Scientist: A lone tryptophan on a strand marks this site on the target, a DUF4258 domain-containing protein from Coriobacteriia.

The target is: MDQRTLFLRQVKLFVEKHGFILVPREQNISFMAEHGMTVDDLRRVILSLEPRDMFDGPEPDRDPRRAEKWTVAEFSPEYEEETLYLKLSVRTDVERCKCLSVKLYVDRRGTRE

The starting minibinder, 69 residues long, is: RKRRSILEAHPIALRESLESFEKYVKEGLTKEDDDYDDAGNDITAEGYLINMLRNFERVFEKLKKKEQQ

The two are predicted to dock like this:
């Protein structure tokens, strides 16, 4: 079983057992509000992710303060006729999942950001 | 319909975020100080809650202004 499938399996197990934290940064909250999304809506999107939705990672968090404990991956699932960008992290020793970012997916090959 | 109004979903998302944090605290699974905020500061449980409430308020005020304008 490859690393992408194993990571997503961990995400779903942790979310099913403990839920997840939507990191309460203004960008995430604005996106959720502008799209009429609740955290439960986002939970359903996460639980429906497939390995093919992962376009980057899994790898240690790039922030050196979190790199030893947190593993991160990025996904581009479809939601209500849009492609979302999701950045999820897990910490295995405490069985935690966070959604670090949620926004519209922008094709990185076509943009600088 | 699948889509809620913008003003309907926002308070629900706040409640859900508070409940998720409360659950973690009650289960002894509170975040360690190595969690983050947007400024890169270490976060205590109190700081996390204050930041969450502040950011939800900012977004709510923006939504209110759009609806009134």
């Amino acid at each position: 079983m490859d690393q992408r499938t194993l990571f997503l399996r961990q995400v779903k197990l942790f979310v099913e057992k403990h839920g997840f934290i939507l990191v309460p940064r203004e960008q995430n909250i604005s996106f959720m509000a502008e799209h009429g999304m609740t955290v439960d809506d986002l939970r359903r999107v996460i639980l429906s992710l497939e390995p093919r939705d992962m376009f980057d990672g899994p790898e240690p968090d790039r922030d050196p303060r979190r790199a030893e404990k947190w593993t991160v991956a990025e996904f581009s699932p479809e939601y209500e006729e849009e492609t979302l960008y999701l950045k999820l992290s897990v910490r295995t020793d405490v069985e935690r999942c966070k959604c670090l970012s949620v926004k519209l997916y922008v094709d990185r090959r076509g943009t600088r950001e | 319909r699948k889509r809620r109004s913008i003003l309907e979903a926002h308070p629900i998302a706040l409640r859900e975020s508070l409940e998720s944090f409360e659950k973690y605290v009650k289960e002894g699974l509170t975040k360690e100080d190595d969690d983050y905020d947007d400024a890169g500061n270490d976060i205590t449980a109190e700081g996390y809650l204050i930041n969450m409430l502040r950011n939800f308020e900012r977004v709510f005020e923006k939504l209110k202004k759009k609806e009134q304008q």

Colleague: Every structure and binding effect we discuss is computed, not measured. Mutations are always in the binder, and each design is compared with its parent, the best design so far.

Scientist: Does E32V with V59I tend to improve or spoil binding?

Colleague: It is predicted to spoil it badly. In the parent, loop residue E32 forms salt bridges with target K69 and R91, while V59 in helix 2 rests against target I29 and S30. The mutant has no reliable placement, so I can't say which change does the harm.

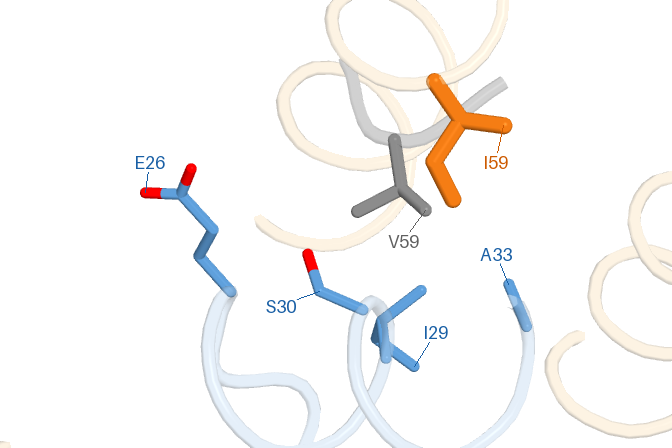
V59I near target I29 and S30, with the old side chain gray, the new one orange and target residues blue. Dashes in these pictures mark polar contacts in a single prediction; a bond that most other predictions lack is treated as absent in the text.

Scientist: Do Y24W and D34P make the binder stickier?

Colleague: Yes, stickier in the prediction, and this becomes the parent. In helix 1, W24 keeps the tyrosine's contacts with target I21 and R96 and adds W70 and K98, plausibly through its larger ring. In the loop, P34 settles against target R65 and R66, which aspartate only grazes. Either mutation could be responsible.

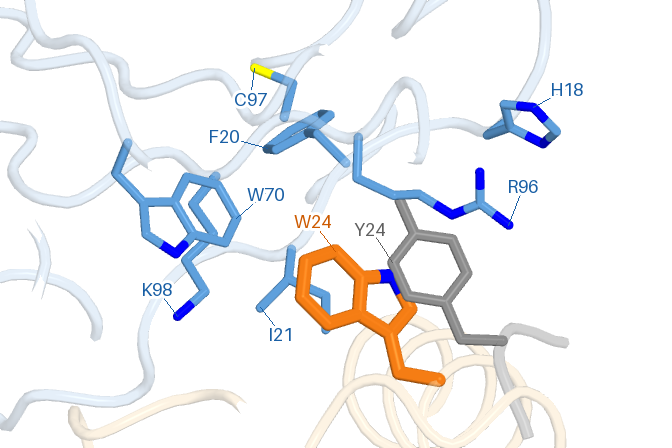
Y24W among target I21, W70, R96 and K98.

Scientist: Is the P34Y, D42P design worse at binding than the parent?

Colleague: No, it is predicted to be equivalent, so the parent stays. Y34 only brushes target R66, but binder Y36 picks up target R65, perhaps compensating. Loop position 42 makes no lasting contact either way.

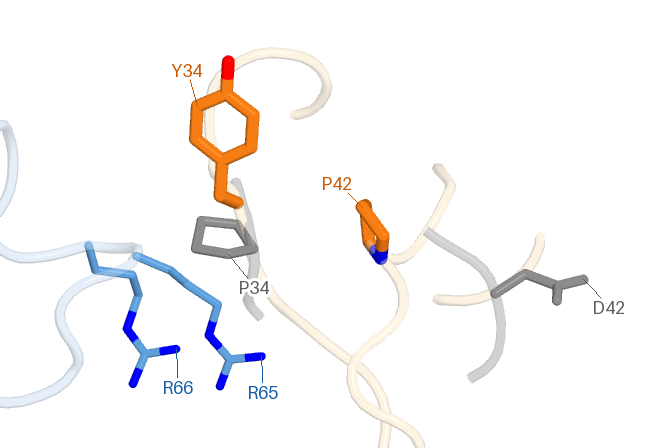
P34Y and D42P with target R65 and R66.

Scientist: Does D33W with F56V help or hurt?

Colleague: It hurts predicted binding greatly. The parent's D33 pairs with target K98, and F56 in helix 2 lies against target I29. Losing the charge or the ring could matter, but the mutant's position is too uncertain to tell.

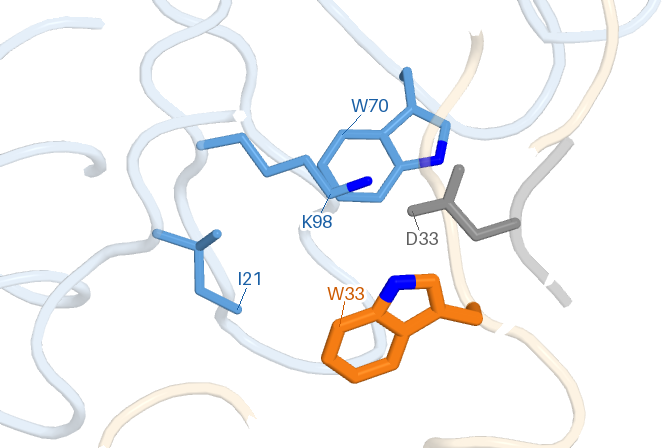
D33W near target I21, W70 and K98.

Scientist: Is the binder stickier with D35S and V59L?

Colleague: No, it is modelled as far less sticky. Loop residue 35 loses its salt bridges to target R66 and K98, and binder E32 and P34 lose contacts too. L59 touches target I29 and S30, just as valine does.

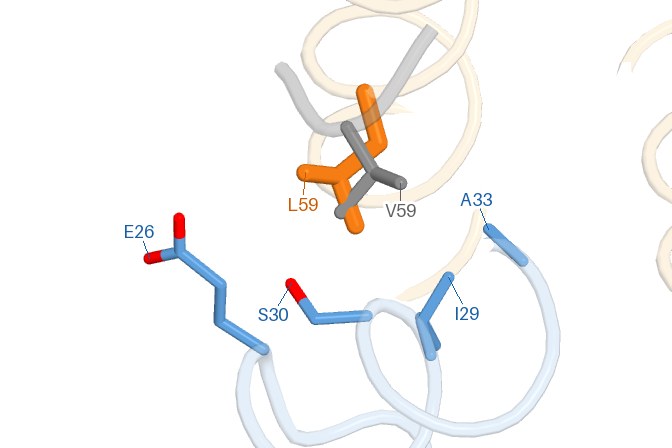
V59L beside target I29 and S30.

Scientist: Does E32D with D35Q bind worse than the parent?

Colleague: No, predicted binding is about equal. D32 trades the salt bridge with target K69 for a backbone hydrogen bond, Q35 loses both bridges, and binder Y36 reaches target R65. Since those bridges can go here, the previous drop may owe something to L59, though its contacts don't show why.

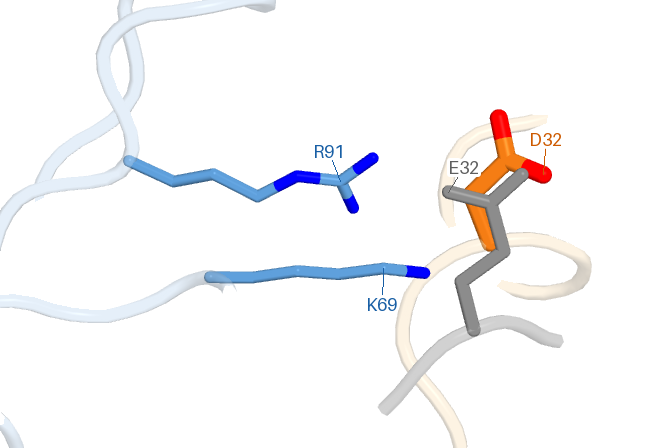
E32D with target K69 and R91.

Scientist: Do H10F and P34L improve binding or spoil it?

Colleague: They are expected to spoil it severely. Position 10 in helix 1 only skims target I29 and A33, before and after. L34 leaves target R65 and R66, and binder D33 and D35 both lose target K98, suggesting a rearranged loop.

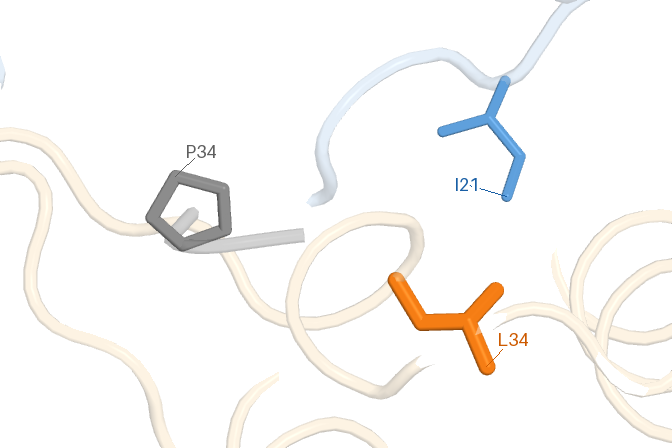
P34L near target I21, with the old binder overlaid on the new pose.

Scientist: Do S5T and A9I make it stickier?

Colleague: No, far less sticky, by prediction. Position 5, ahead of helix 1, has no stable contact in either form. Within that helix, I9 extends alanine's contact with target G36 to M37 and T38. Added contact doesn't explain a loss, though a branched side chain may crowd this spot.

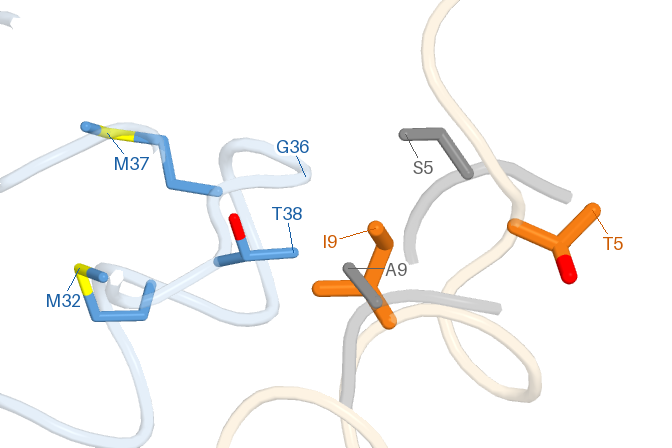
A9I and S5T with target G36, M37 and T38.

Scientist: Is the I6P, A13I design a worse binder?

Colleague: No, it is predicted to be better, and becomes the parent. Where alanine hardly reaches the target, I13 in helix 1 nestles against target M32, A33 and M37, apparently filling a hydrophobic patch. P6 keeps target A33 and adds E34, and proline often suits the start of a helix. The credit can't be divided.

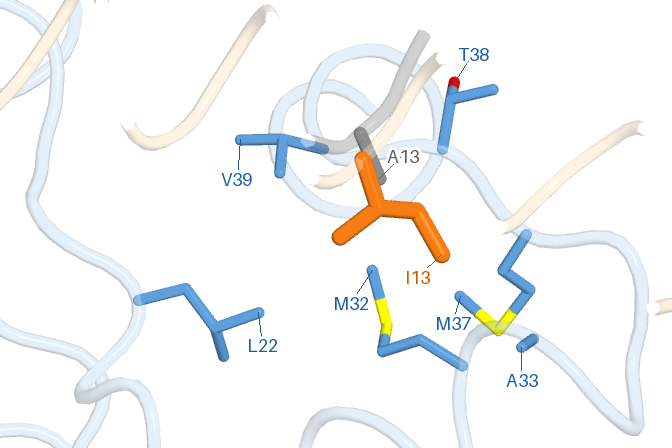
A13I among target M32, A33 and M37.

Scientist: Does L29F with Y36F tend to help or harm?

Colleague: Neither, the prediction suggests. Both loop positions lose contact: F29 gives up target V94 and only grazes R96, while F36 lets go of target R65. Binder W24 gains target C97, which may offset that.

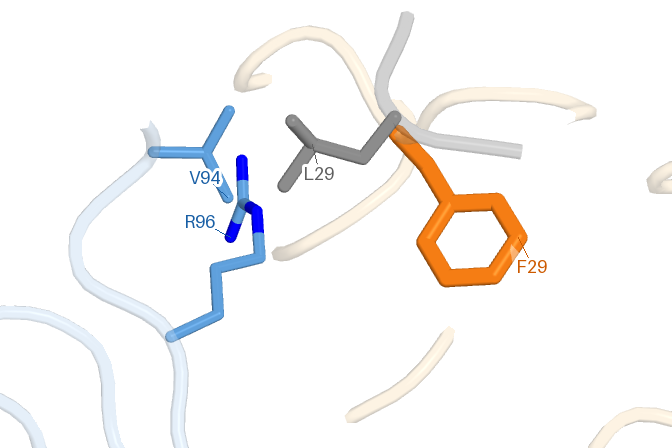
L29F beside target V94 and R96.

Scientist: Do P34Y and D35F make the binder stickier?

Colleague: Yes, stickier as modelled, and both carry forward. P34 has no lasting contact in this parent, whereas Y34 lies against target R91 and V94 and makes a backbone hydrogen bond to K98. F35 forfeits the bridges to target R66 and K98, while binder D33 switches to target K69. P34Y brings no gain alongside D42P in the earlier parent, so its value probably depends on its surroundings.

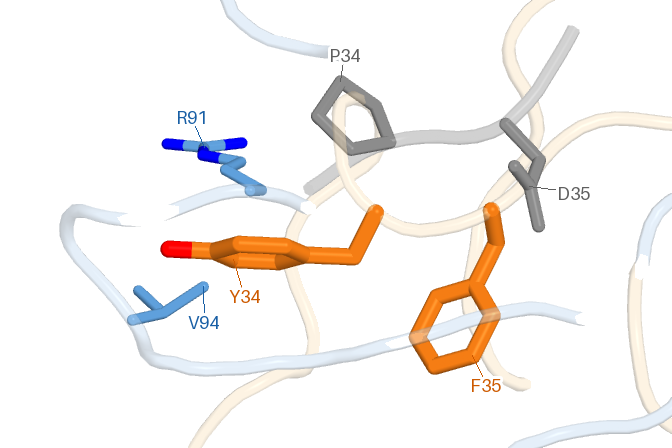
P34Y and D35F near target R91 and V94, with the old binder overlaid on the new pose.

Scientist: Is Y34E with F56L worse than this parent?

Colleague: Yes, predicted binding is much worse. E34 keeps the backbone bond to target K98 but loses the ring's contacts with R91 and V94. L56 still meets target I29, with a smaller side chain. Either missing ring could account for it.

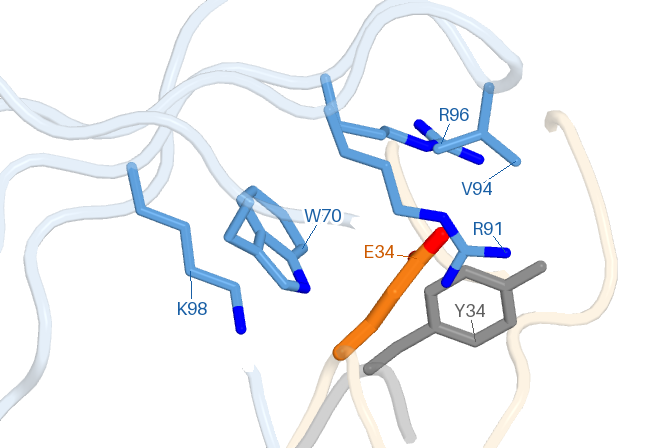
Y34E with target R91, V94 and K98.

Scientist: Do R3N and W24L strengthen or weaken binding?

Colleague: They seem to do neither in the prediction. Near the N-terminus, N3 loses arginine's salt bridge to target E80. L24 keeps only target I21, but binder Y34 spreads onto target W70 and R96, perhaps covering for the lost tryptophan.

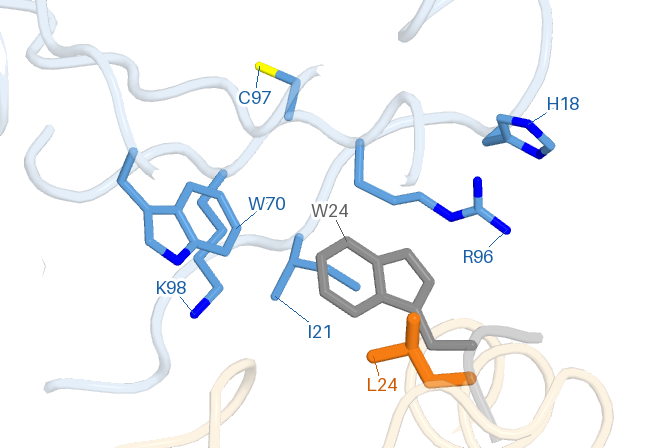
W24L among target I21, W70, R96 and K98.

Scientist: Is it stickier with S5Q and R58K?

Colleague: No, it is computed to be about equally sticky. Position 5 still just brushes target A33. In helix 2, lysine preserves arginine's positive charge and its salt bridge with target E26.

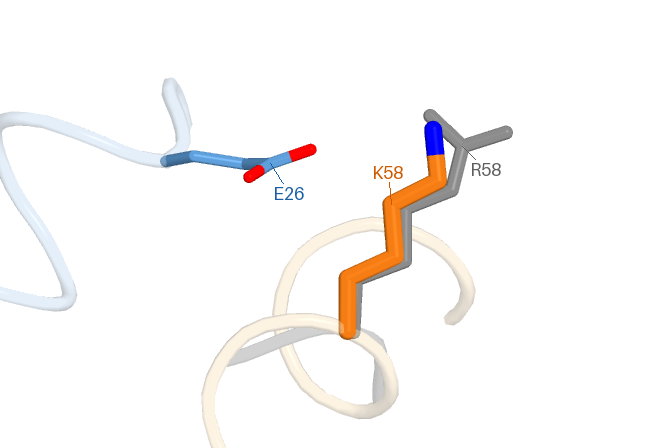
R58K beside target E26.

Scientist: Does the R4V, F56R design bind worse?

Colleague: Yes, far worse, as predicted. In the N-terminal loop, R4 bridges to target D41, touches T38 and hydrogen-bonds to the G36 backbone; valine merely touches G36. R56 loses target I29, a hydrophobic partner ill suited to a charge. Both losses may contribute.

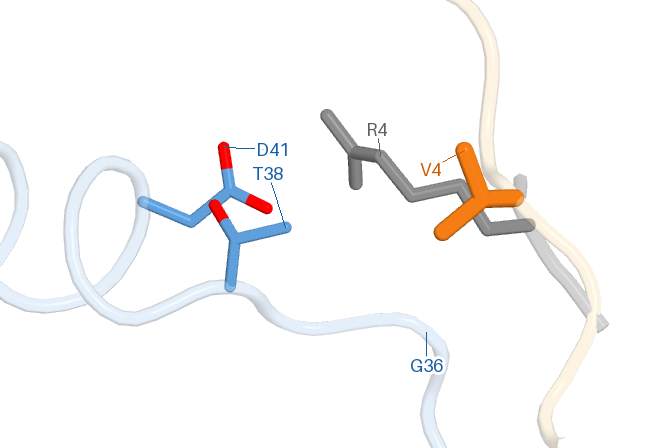
R4V with target G36, T38 and D41.

Scientist: Does E27K with F56V improve or spoil binding?

Colleague: It is predicted to spoil it. E27 in helix 1 forms a salt bridge with target R96, and lysine puts a like charge there instead. V56 scarcely reaches target I29, probably because it is too short.

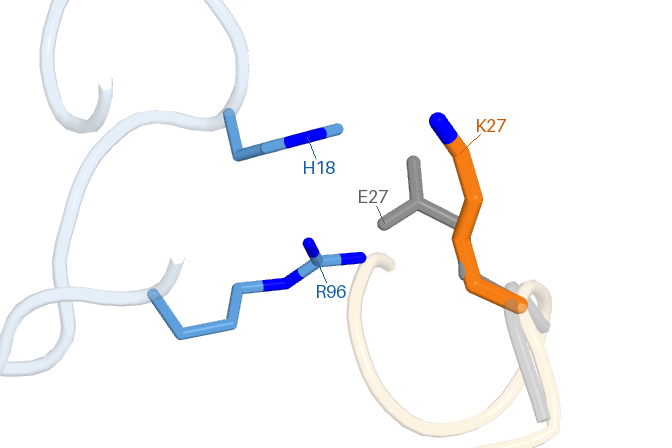
E27K near target H18 and R96.

Scientist: Do A39K and F56E make it stickier?

Colleague: No, it is expected to be less sticky. Loop position 39 keeps its backbone hydrogen bond to target R65. E56 still touches target I29, so I can only infer that a carboxylate suits that surface less than a ring does.

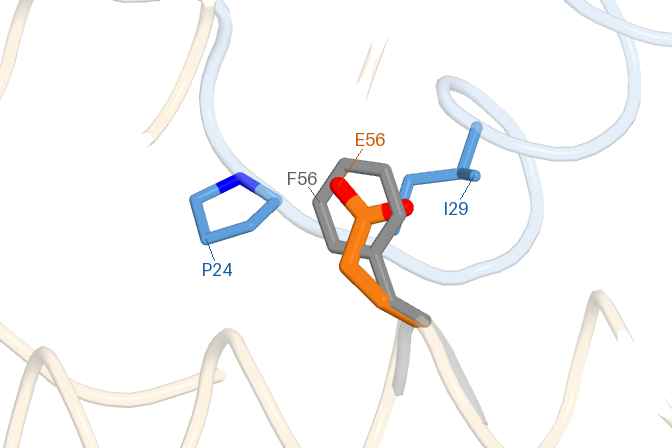
F56E beside target P24 and I29.

Scientist: Which design is best overall?

Colleague: The one made by P34Y and D35F, with predicted binding far better than the start. Relative to the starting sequence, it carries I6P, A13I, Y24W, D34Y and D35F.

Its sequence is: RKRRSPLEAHPIILRESLESFEKWVKEGLTKEDYFYDDAGNDITAEGYLINMLRNFERVFEKLKKKEQQ

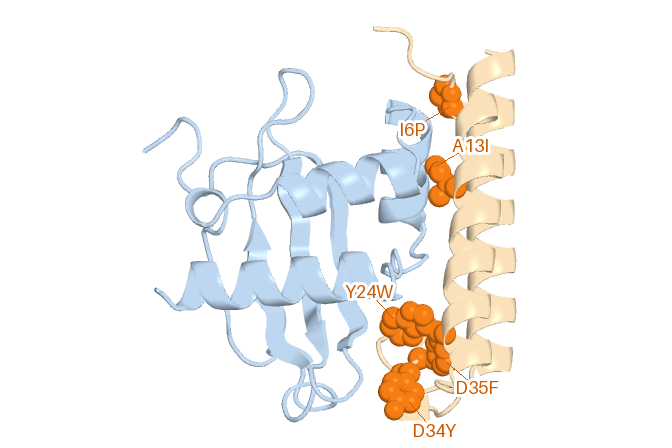
The whole final complex, with the target pale blue, the binder pale orange and side chains that differ from the start as orange spheres.

Scientist: What does this target want from a binder?

Colleague: The mutations come in pairs, so each preference is an inference. Around helix 1, the predictions favor arginine at 4 for target D41, proline at 6, a small residue at 9, and isoleucine at 13 for target M32 and M37. They favor a hydrophobic residue at 24 against target I21, though not necessarily tryptophan, and an acid at 27 for target R96. Binder E16 hydrogen-bonds to the target backbone at V39 and D40, but is never varied.

In the loop, they favor an acid at 33 facing the target's basic residues, and tyrosine at 34 when phenylalanine follows it. In helix 2, where the unvaried Y48 and M52 cover target P24, they favor phenylalanine at 56 on target I29, a positive charge at 58 for target E26, and valine at 59.

They argue against extra bulk at binder positions 9 and 59, and against removing the charges at 4, 27 and 33. The most consistent warning concerns F56: every design that makes it smaller or charged has weaker predicted binding.